Interviewer: The target is a bacterial AP2 domain-containing protein: MATLEKNPPVHKIQNGRVQASIWEQTSEKGKFLSVTFKIGYQQQSEWKNGHSYQAHELDALIDTAIDAKEWMRQHRLSKAKAA

The starting minibinder is: SDEEEFAATLQILAQPLLAILADLYGGPVKEVTPNEQYDVDFDEDGDIDEEKIAKKNGLDPKKKKPKNPEVDKALKRIKKLIKEQIKEYKKAKQ

The predicted pose of the binder on its target:
């Protein structure tokens, strides 16, 4: 019996150090998509993922969000057309 | 549905908004799980109430950093995007 936490993301988008992960979730109404964001950075010579952004990274974050929204819209249209 | 697409749009766009607010107030960003829904708070004038949203997400208005043009520009950009999506959704419902 699978849970939503065990499924890998269905798509990833990368703009610089900013990554969006797109997840397929299941509800009583059917399947839907959601998005999470993270940014890679180095601390003590280790790569880590964070959620704090420097000012110059904010446009990349917004761009990544726009890209994710467009991908999900096109994915929805593709699925509806195939049905 | 229109409702599902709108909820997904808010879940996506609220996250950059929260990240920008965390930068502005010098606090951590709440990590969003894939199954969370997001509400956007509005002030009395119908504008996005950034201070109320910041407080709900554990940020301290007393720690607000001095003005930074790059952060202010990004904040205006994401607020405009969110307002546009809400406006389009309300028009589609009429």
């Amino acid at each position: 019996m699978a849970t939503l936490e065990k499924n890998p993301p269905v798509h990833k988008i990368q703009n610089g150090r900013v990554q969006a992960s797109i997840w397929e979730q299941t509800s009583e109404k059917g399947k839907f998509l959601s998005v999470t964001f993270k940014i890679g950075y180095q601390q003590q010579s280790e790569w880590k993922n964070g959620h704090s952004y420097q000012a110059h990274e904010l446009d990349a974050l917004i761009d990544t969000a726009i890209d994710a929204k467009e991908w999900m819209r096109q994915h929805r249209l593709s699925k509806a057309k195939a049905a | 549905s229109d409702e599902e697409e709108f909820a997904a749009t808010l879940q996506i766009l609220a996250q950059p908004l929260l990240a920008i607010l965390a930068d502005l107030y010098g606090g951590p960003v709440k990590e969003v799980t894939p199954n969370e829904q997001y509400d956007v708070d509005f002030d009395e004038d119908g504008d996005i109430d950034e201070e109320k949203i910041a407080k709900k997400n554990g940020l301290d208005p007393k720690k607000k950093k001095p003005k930074n043009p790059e952060v202010d520009k990004a904040l205006k950009r994401i607020k405009k995007l969110i307002k546009e999506q809400i406006k389009e959704y309300k028009k589609a419902k009429q």

Designer: All structures and outcomes here come from computational prediction, not measurement.

Interviewer: What do the binder substitutions I12F, P34F and V71W do?

Designer: They are expected to reduce affinity. In helix 1, Phe12 reaches new target residues but leaves Ala65, while Trp71 in helix 3 adds target Gln54 and Leu58. Loop residue 34 loses its contacts with the target's strands, including Trp23 and Ser34. The three rings together may be too bulky.

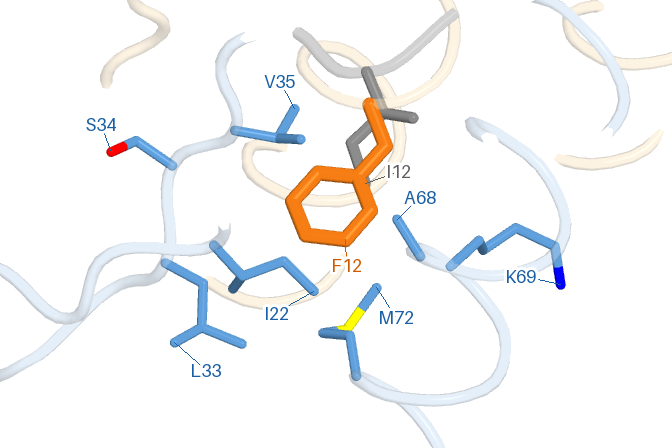
I12F, with the old side chain gray, the new orange, and target residues including Val35 and Met72 blue. Dashes in these pictures mark polar contacts in a single prediction; some don't hold up in repeat predictions, and the text doesn't count them.

Interviewer: And E31N with L81V?

Designer: Predicted affinity is about the same. Loop residue 31 lets go of target His51, but the smaller Val81 in helix 3 still meets target Ile66.

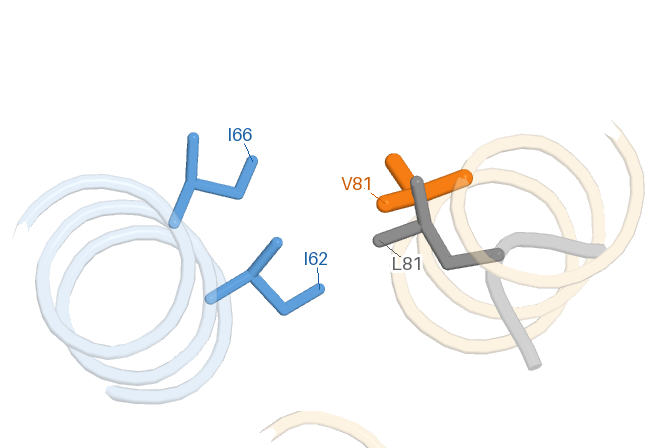
L81V beside target Ile62 and Ile66.

Interviewer: What about Q11L, I12L and I20F, all in helix 1?

Designer: This mutant is far less likely to bind, by the model. The original residues touch target Ser34, Val35 and Leu58, among others. The mutant cannot be placed reliably, so no new contacts explain the drop.

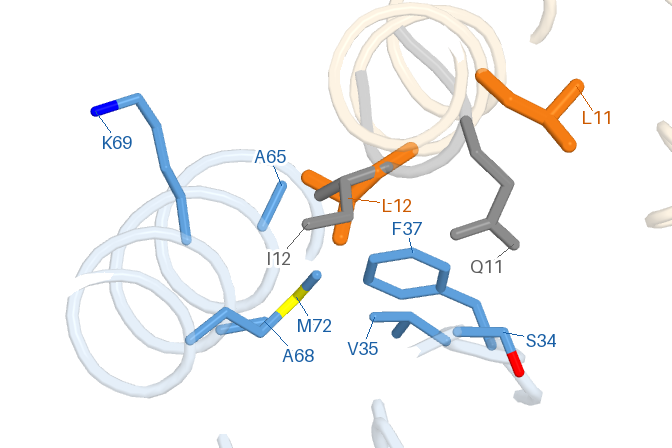
I12L and Q11L with target Ser34, Val35 and Met72.

Interviewer: V32A and R77H?

Designer: Expected affinity holds steady. Loop residue 32 only grazes target Thr36 either way. In helix 3, His77 keeps target Ile62 but loses arginine's salt bridges to target Asp59 and Asp63, suggesting they are dispensable.

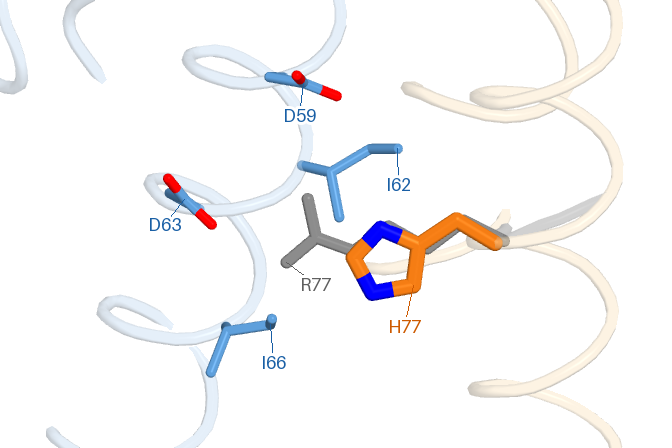
R77H near target Asp59, Ile62 and Asp63.

Interviewer: How about A19Q with Q85Y?

Designer: The model sees little difference. Gln19 in helix 1 keeps target Tyr53 and adds Leu61, while Tyr85 in helix 3 rests against target Lys69 as glutamine does.

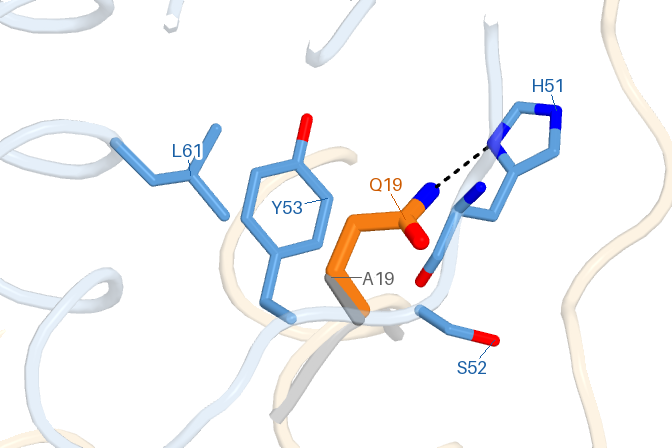
A19Q beside target Tyr53 and Leu61.

Interviewer: A8M, Q15L and R77H?

Designer: Predicted affinity falls. In helix 1, Met8 settles against target Met72, but Leu15 cannot make glutamine's side-chain hydrogen bond to the target's Val35 backbone. His77 again lacks the salt bridges, and the binder shifts, so the cause is uncertain.

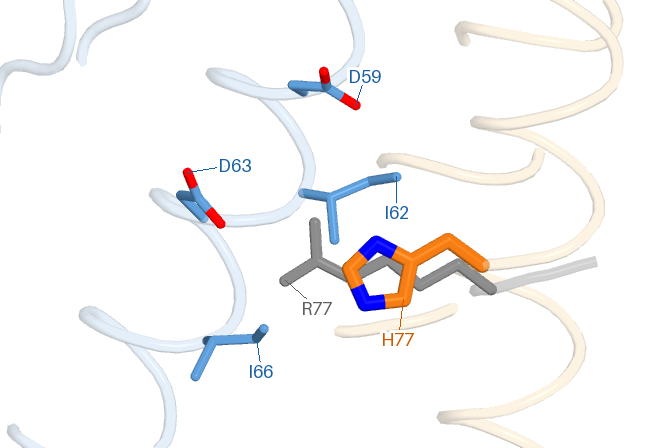
R77H with target Asp59, Ile62, Asp63 and Ile66.

Interviewer: What happens with P34Q and R77N?

Designer: Binding looks about as likely, by the model. Gln34 retains target Trp23 and Gln25 without the backbone hydrogen bond to Ser34. The short, neutral Asn77 loses the salt bridges and only brushes target Ile62.

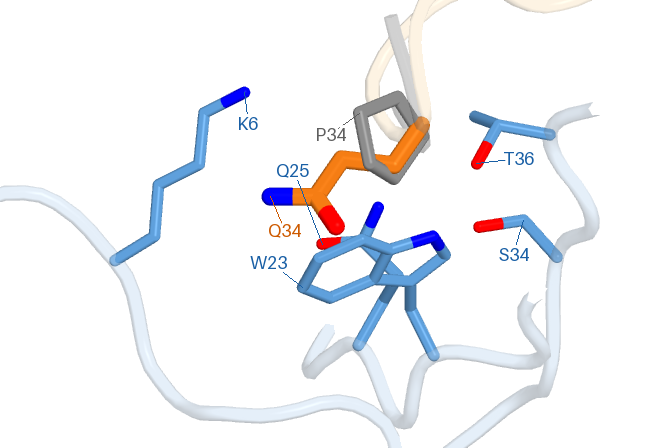
P34Q near target Trp23, Gln25 and Ser34.

Interviewer: E4D, E5S and E31L?

Designer: No real change in affinity is expected. Early in helix 1, previously marginal positions gain polar contacts: Asp4 pairs with target Lys29, and Ser5 hydrogen-bonds to target Arg76. Leu31 largely withdraws from target His51.

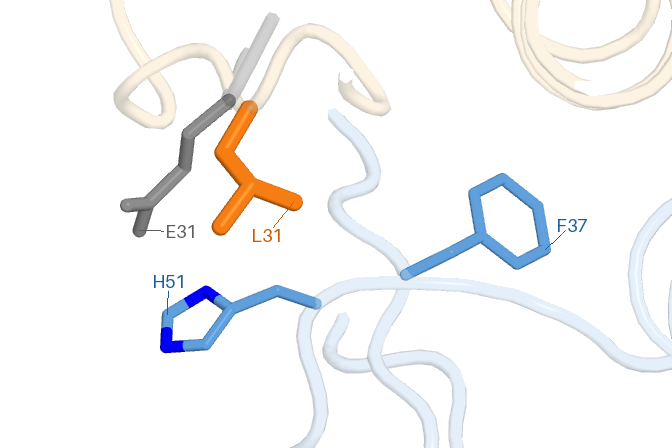
E31L with target Phe37 and His51.

Interviewer: And E5R with E70Y?

Designer: Modelled affinity stays level. Arg5 brings a like charge near target Arg76, while Tyr70 in helix 3 extends from target Ala55 to His56. These effects may cancel.

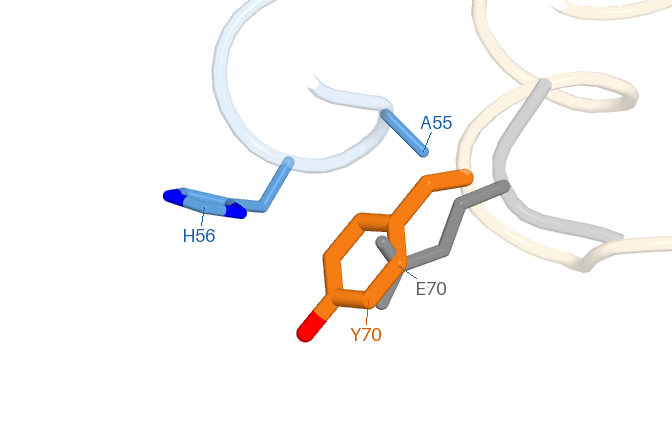
E70Y beside target Ala55 and His56.

Interviewer: P16I, P34D and R77K?

Designer: This combination is expected to reduce affinity. Lys77 preserves the salt bridges, but Ile16 in helix 1 loses target Ala65, and Asp34 gives up target Trp23, Gln25 and Ser34. A carboxylate may suit that partly aromatic surface poorly.

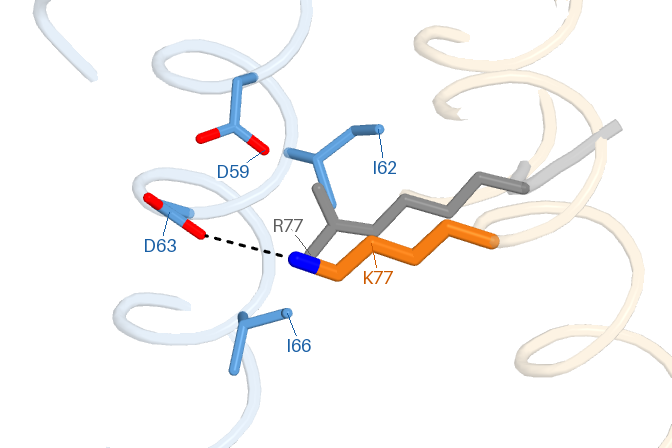
R77K near target Asp59 and Asp63.

Interviewer: What about Q15L with V71F?

Designer: The mutant is less likely to bind, by the model. Phe71 keeps target Ala55 and adds Leu58, but Leu15 loses the hydrogen bond to target Val35, and the binder's loop leaves target His51. Either substitution could be responsible.

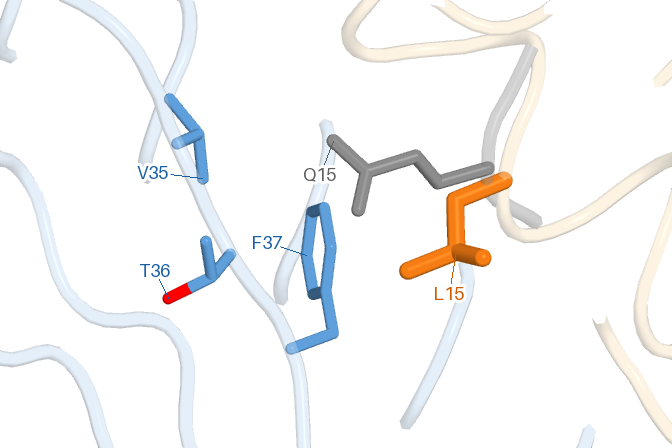
Q15L beside target Val35, Thr36 and Phe37.

Interviewer: Q11E and A74L?

Designer: Weaker binding is predicted. Glu11 loses target Ser34 and Val35. In helix 3, Leu74 spreads beyond target Leu58 to Ala55, Asp59 and Ile62, yet binder Val71 loses its contact, possibly through crowding.

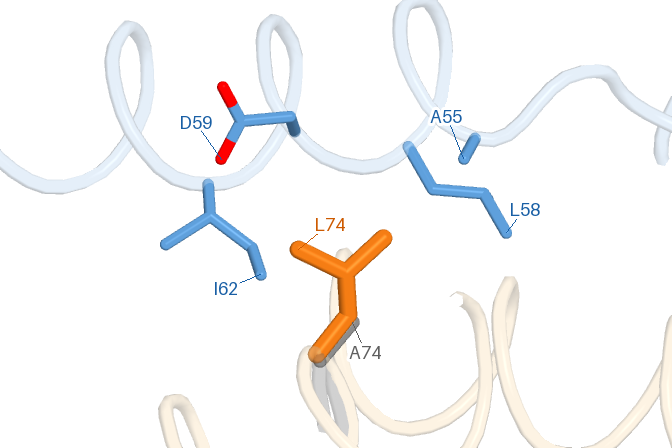
A74L among target Ala55, Leu58, Asp59 and Ile62.

Interviewer: How does P16I fare with A19K?

Designer: Expected affinity drops. Both new side chains reach target Phe37, with Lys19 hydrogen-bonding to its backbone. However, contacts with target Tyr53 and His51 disappear, perhaps outweighing those gains.

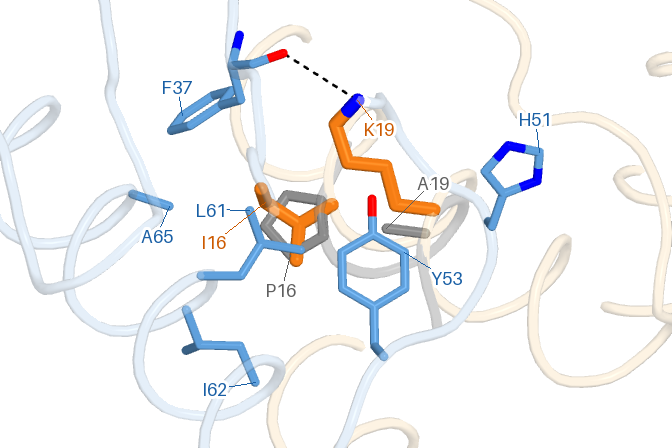
P16I and A19K with target Phe37, Tyr53 and Leu61.

Interviewer: V29I and P34N, in the loop?

Designer: The prediction is essentially unchanged, although Ile29 loosens from target His51 and Asn34 keeps only target Thr36. With no substitution carried forward so far, the starting design remains the parent sequence.

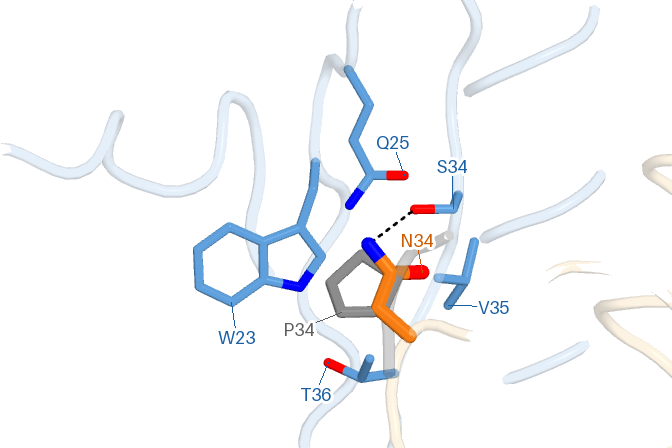
P34N near target Trp23, Ser34 and Thr36.

Interviewer: What about I12M with P28K?

Designer: The pair is expected to enhance affinity, and this mutant becomes the parent sequence. Met12 keeps isoleucine's contacts with target Val35, Ala65, Lys69 and Met72, adding Phe37 and Ala68. Its flexible, unbranched chain plausibly fits this largely nonpolar groove between strand and helix. Loop residue 28, previously without a stable contact, now skims target Ser52 and may contribute too.

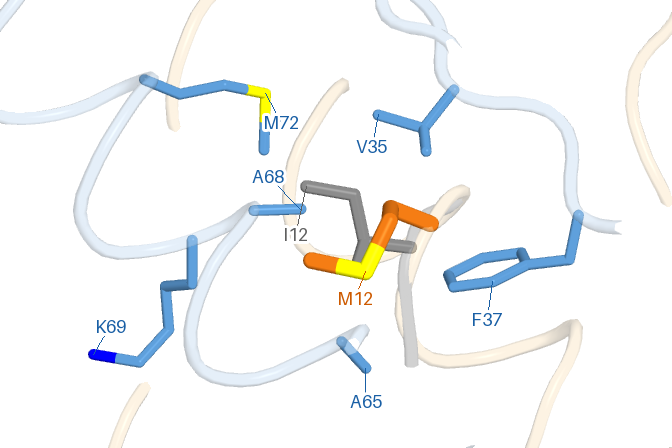
I12M among target Val35, Phe37, Ala68 and Met72.

Interviewer: M12Q, D23Q and A74Y?

Designer: By the model, this is less likely to bind than the new parent sequence. Gln12 hydrogen-bonds to the target's Ala65 backbone but loses Ala68 and Met72, and burying its amide may be costly. Gln23 in helix 1 gains hydrogen bonds to the target backbone, and Tyr74 adds target Asp59 and Ile62, but binder Glu70 loses its contacts.

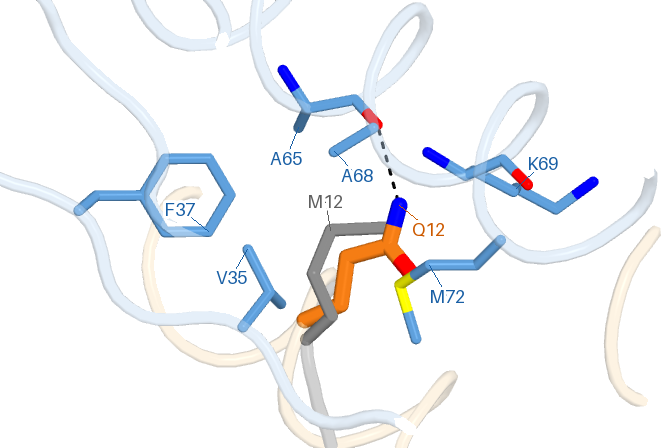
M12Q with target Ala65, Ala68 and Met72.

Interviewer: And E4V, E5R and E31L?

Designer: Predicted affinity hardly moves, so the parent sequence stays. Val4 picks up target Phe32. Arg5 and Leu31 still touch target Arg76 and His51, but forfeit a salt bridge and a hydrogen bond, respectively.

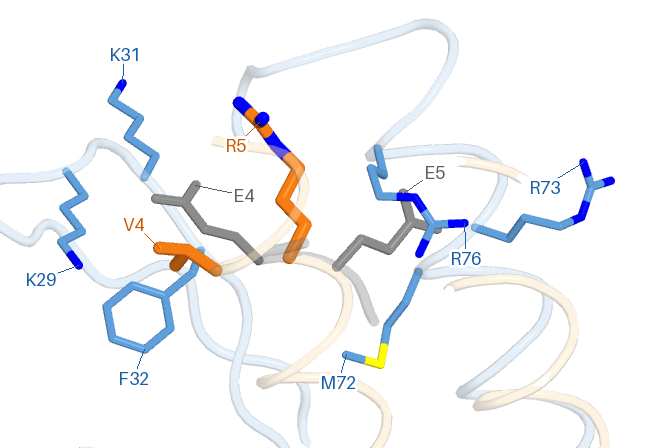
E5R and E4V near target Phe32 and Arg76.

Interviewer: D23V, E31Y and E70D?

Designer: This mutant is more likely to bind, by the model, and all three substitutions are kept. Where Asp23 makes only glancing contact, Val23 sits against target Ala55 and Leu58, probably a better match for that nonpolar patch. Tyr31 lies against target His51 without glutamate's hydrogen bond, and Asp70 retains target Ala55 and His56. No single substitution can take the credit.

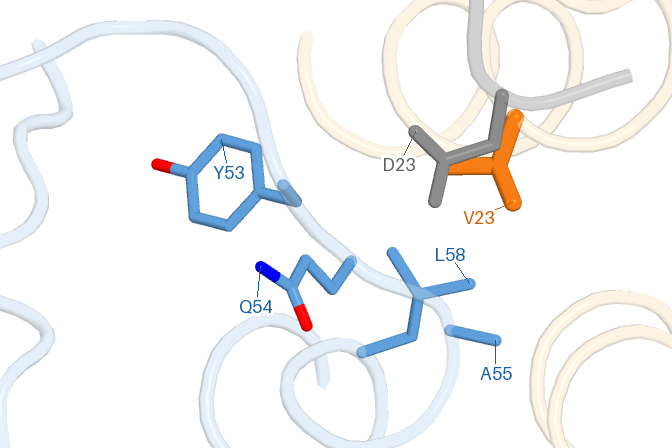
D23V beside target Ala55 and Leu58.

Interviewer: Which design is best overall?

Designer: The one carrying I12M, D23V, P28K, Y31 from E31Y, and E70D, which the model finds far more likely to bind than the start: SDEEEFAATLQMLAQPLLAILAVLYGGKVKYVTPNEQYDVDFDEDGDIDEEKIAKKNGLDPKKKKPKNPDVDKALKRIKKLIKEQIKEYKKAKQ

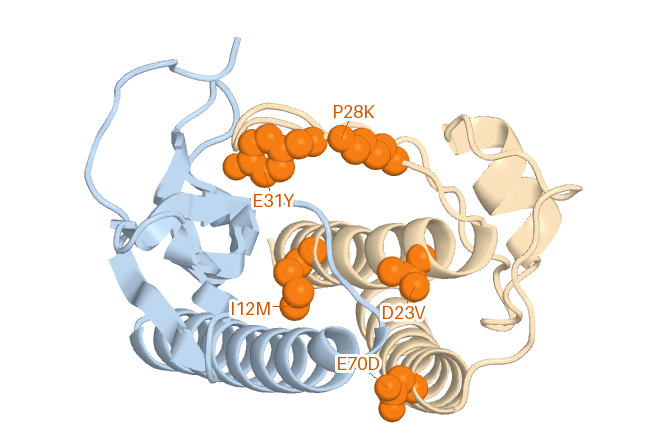
The final complex, with the target pale blue, the binder pale orange and changed side chains as orange spheres.

Interviewer: What does this target want from a binder?

Designer: The predictions favor nonpolar contact from helices 1 and 3 along the target helix spanning Ala55 to Met72. On the binder, that means flexible methionine at 12, valine at 23, and retaining Ile20 against target Leu58. They also favor keeping Gln15, which hydrogen-bonds to the target's Val35 backbone, along with Gln11, Pro16 and the compact Val71 and Ala74.

Binder Arg77 meets an acidic patch, but neutral replacements can be tolerated. Loop position 31 accepts varied side chains, and 34 accepts proline or a neutral amide.

The predictions disfavor mutants with phenylalanine, leucine or glutamine at 12, leucine at 15, isoleucine at 16, aromatics at 71 or bulk at 74. Because substitutions always come in groups here, each of these preferences is an inference.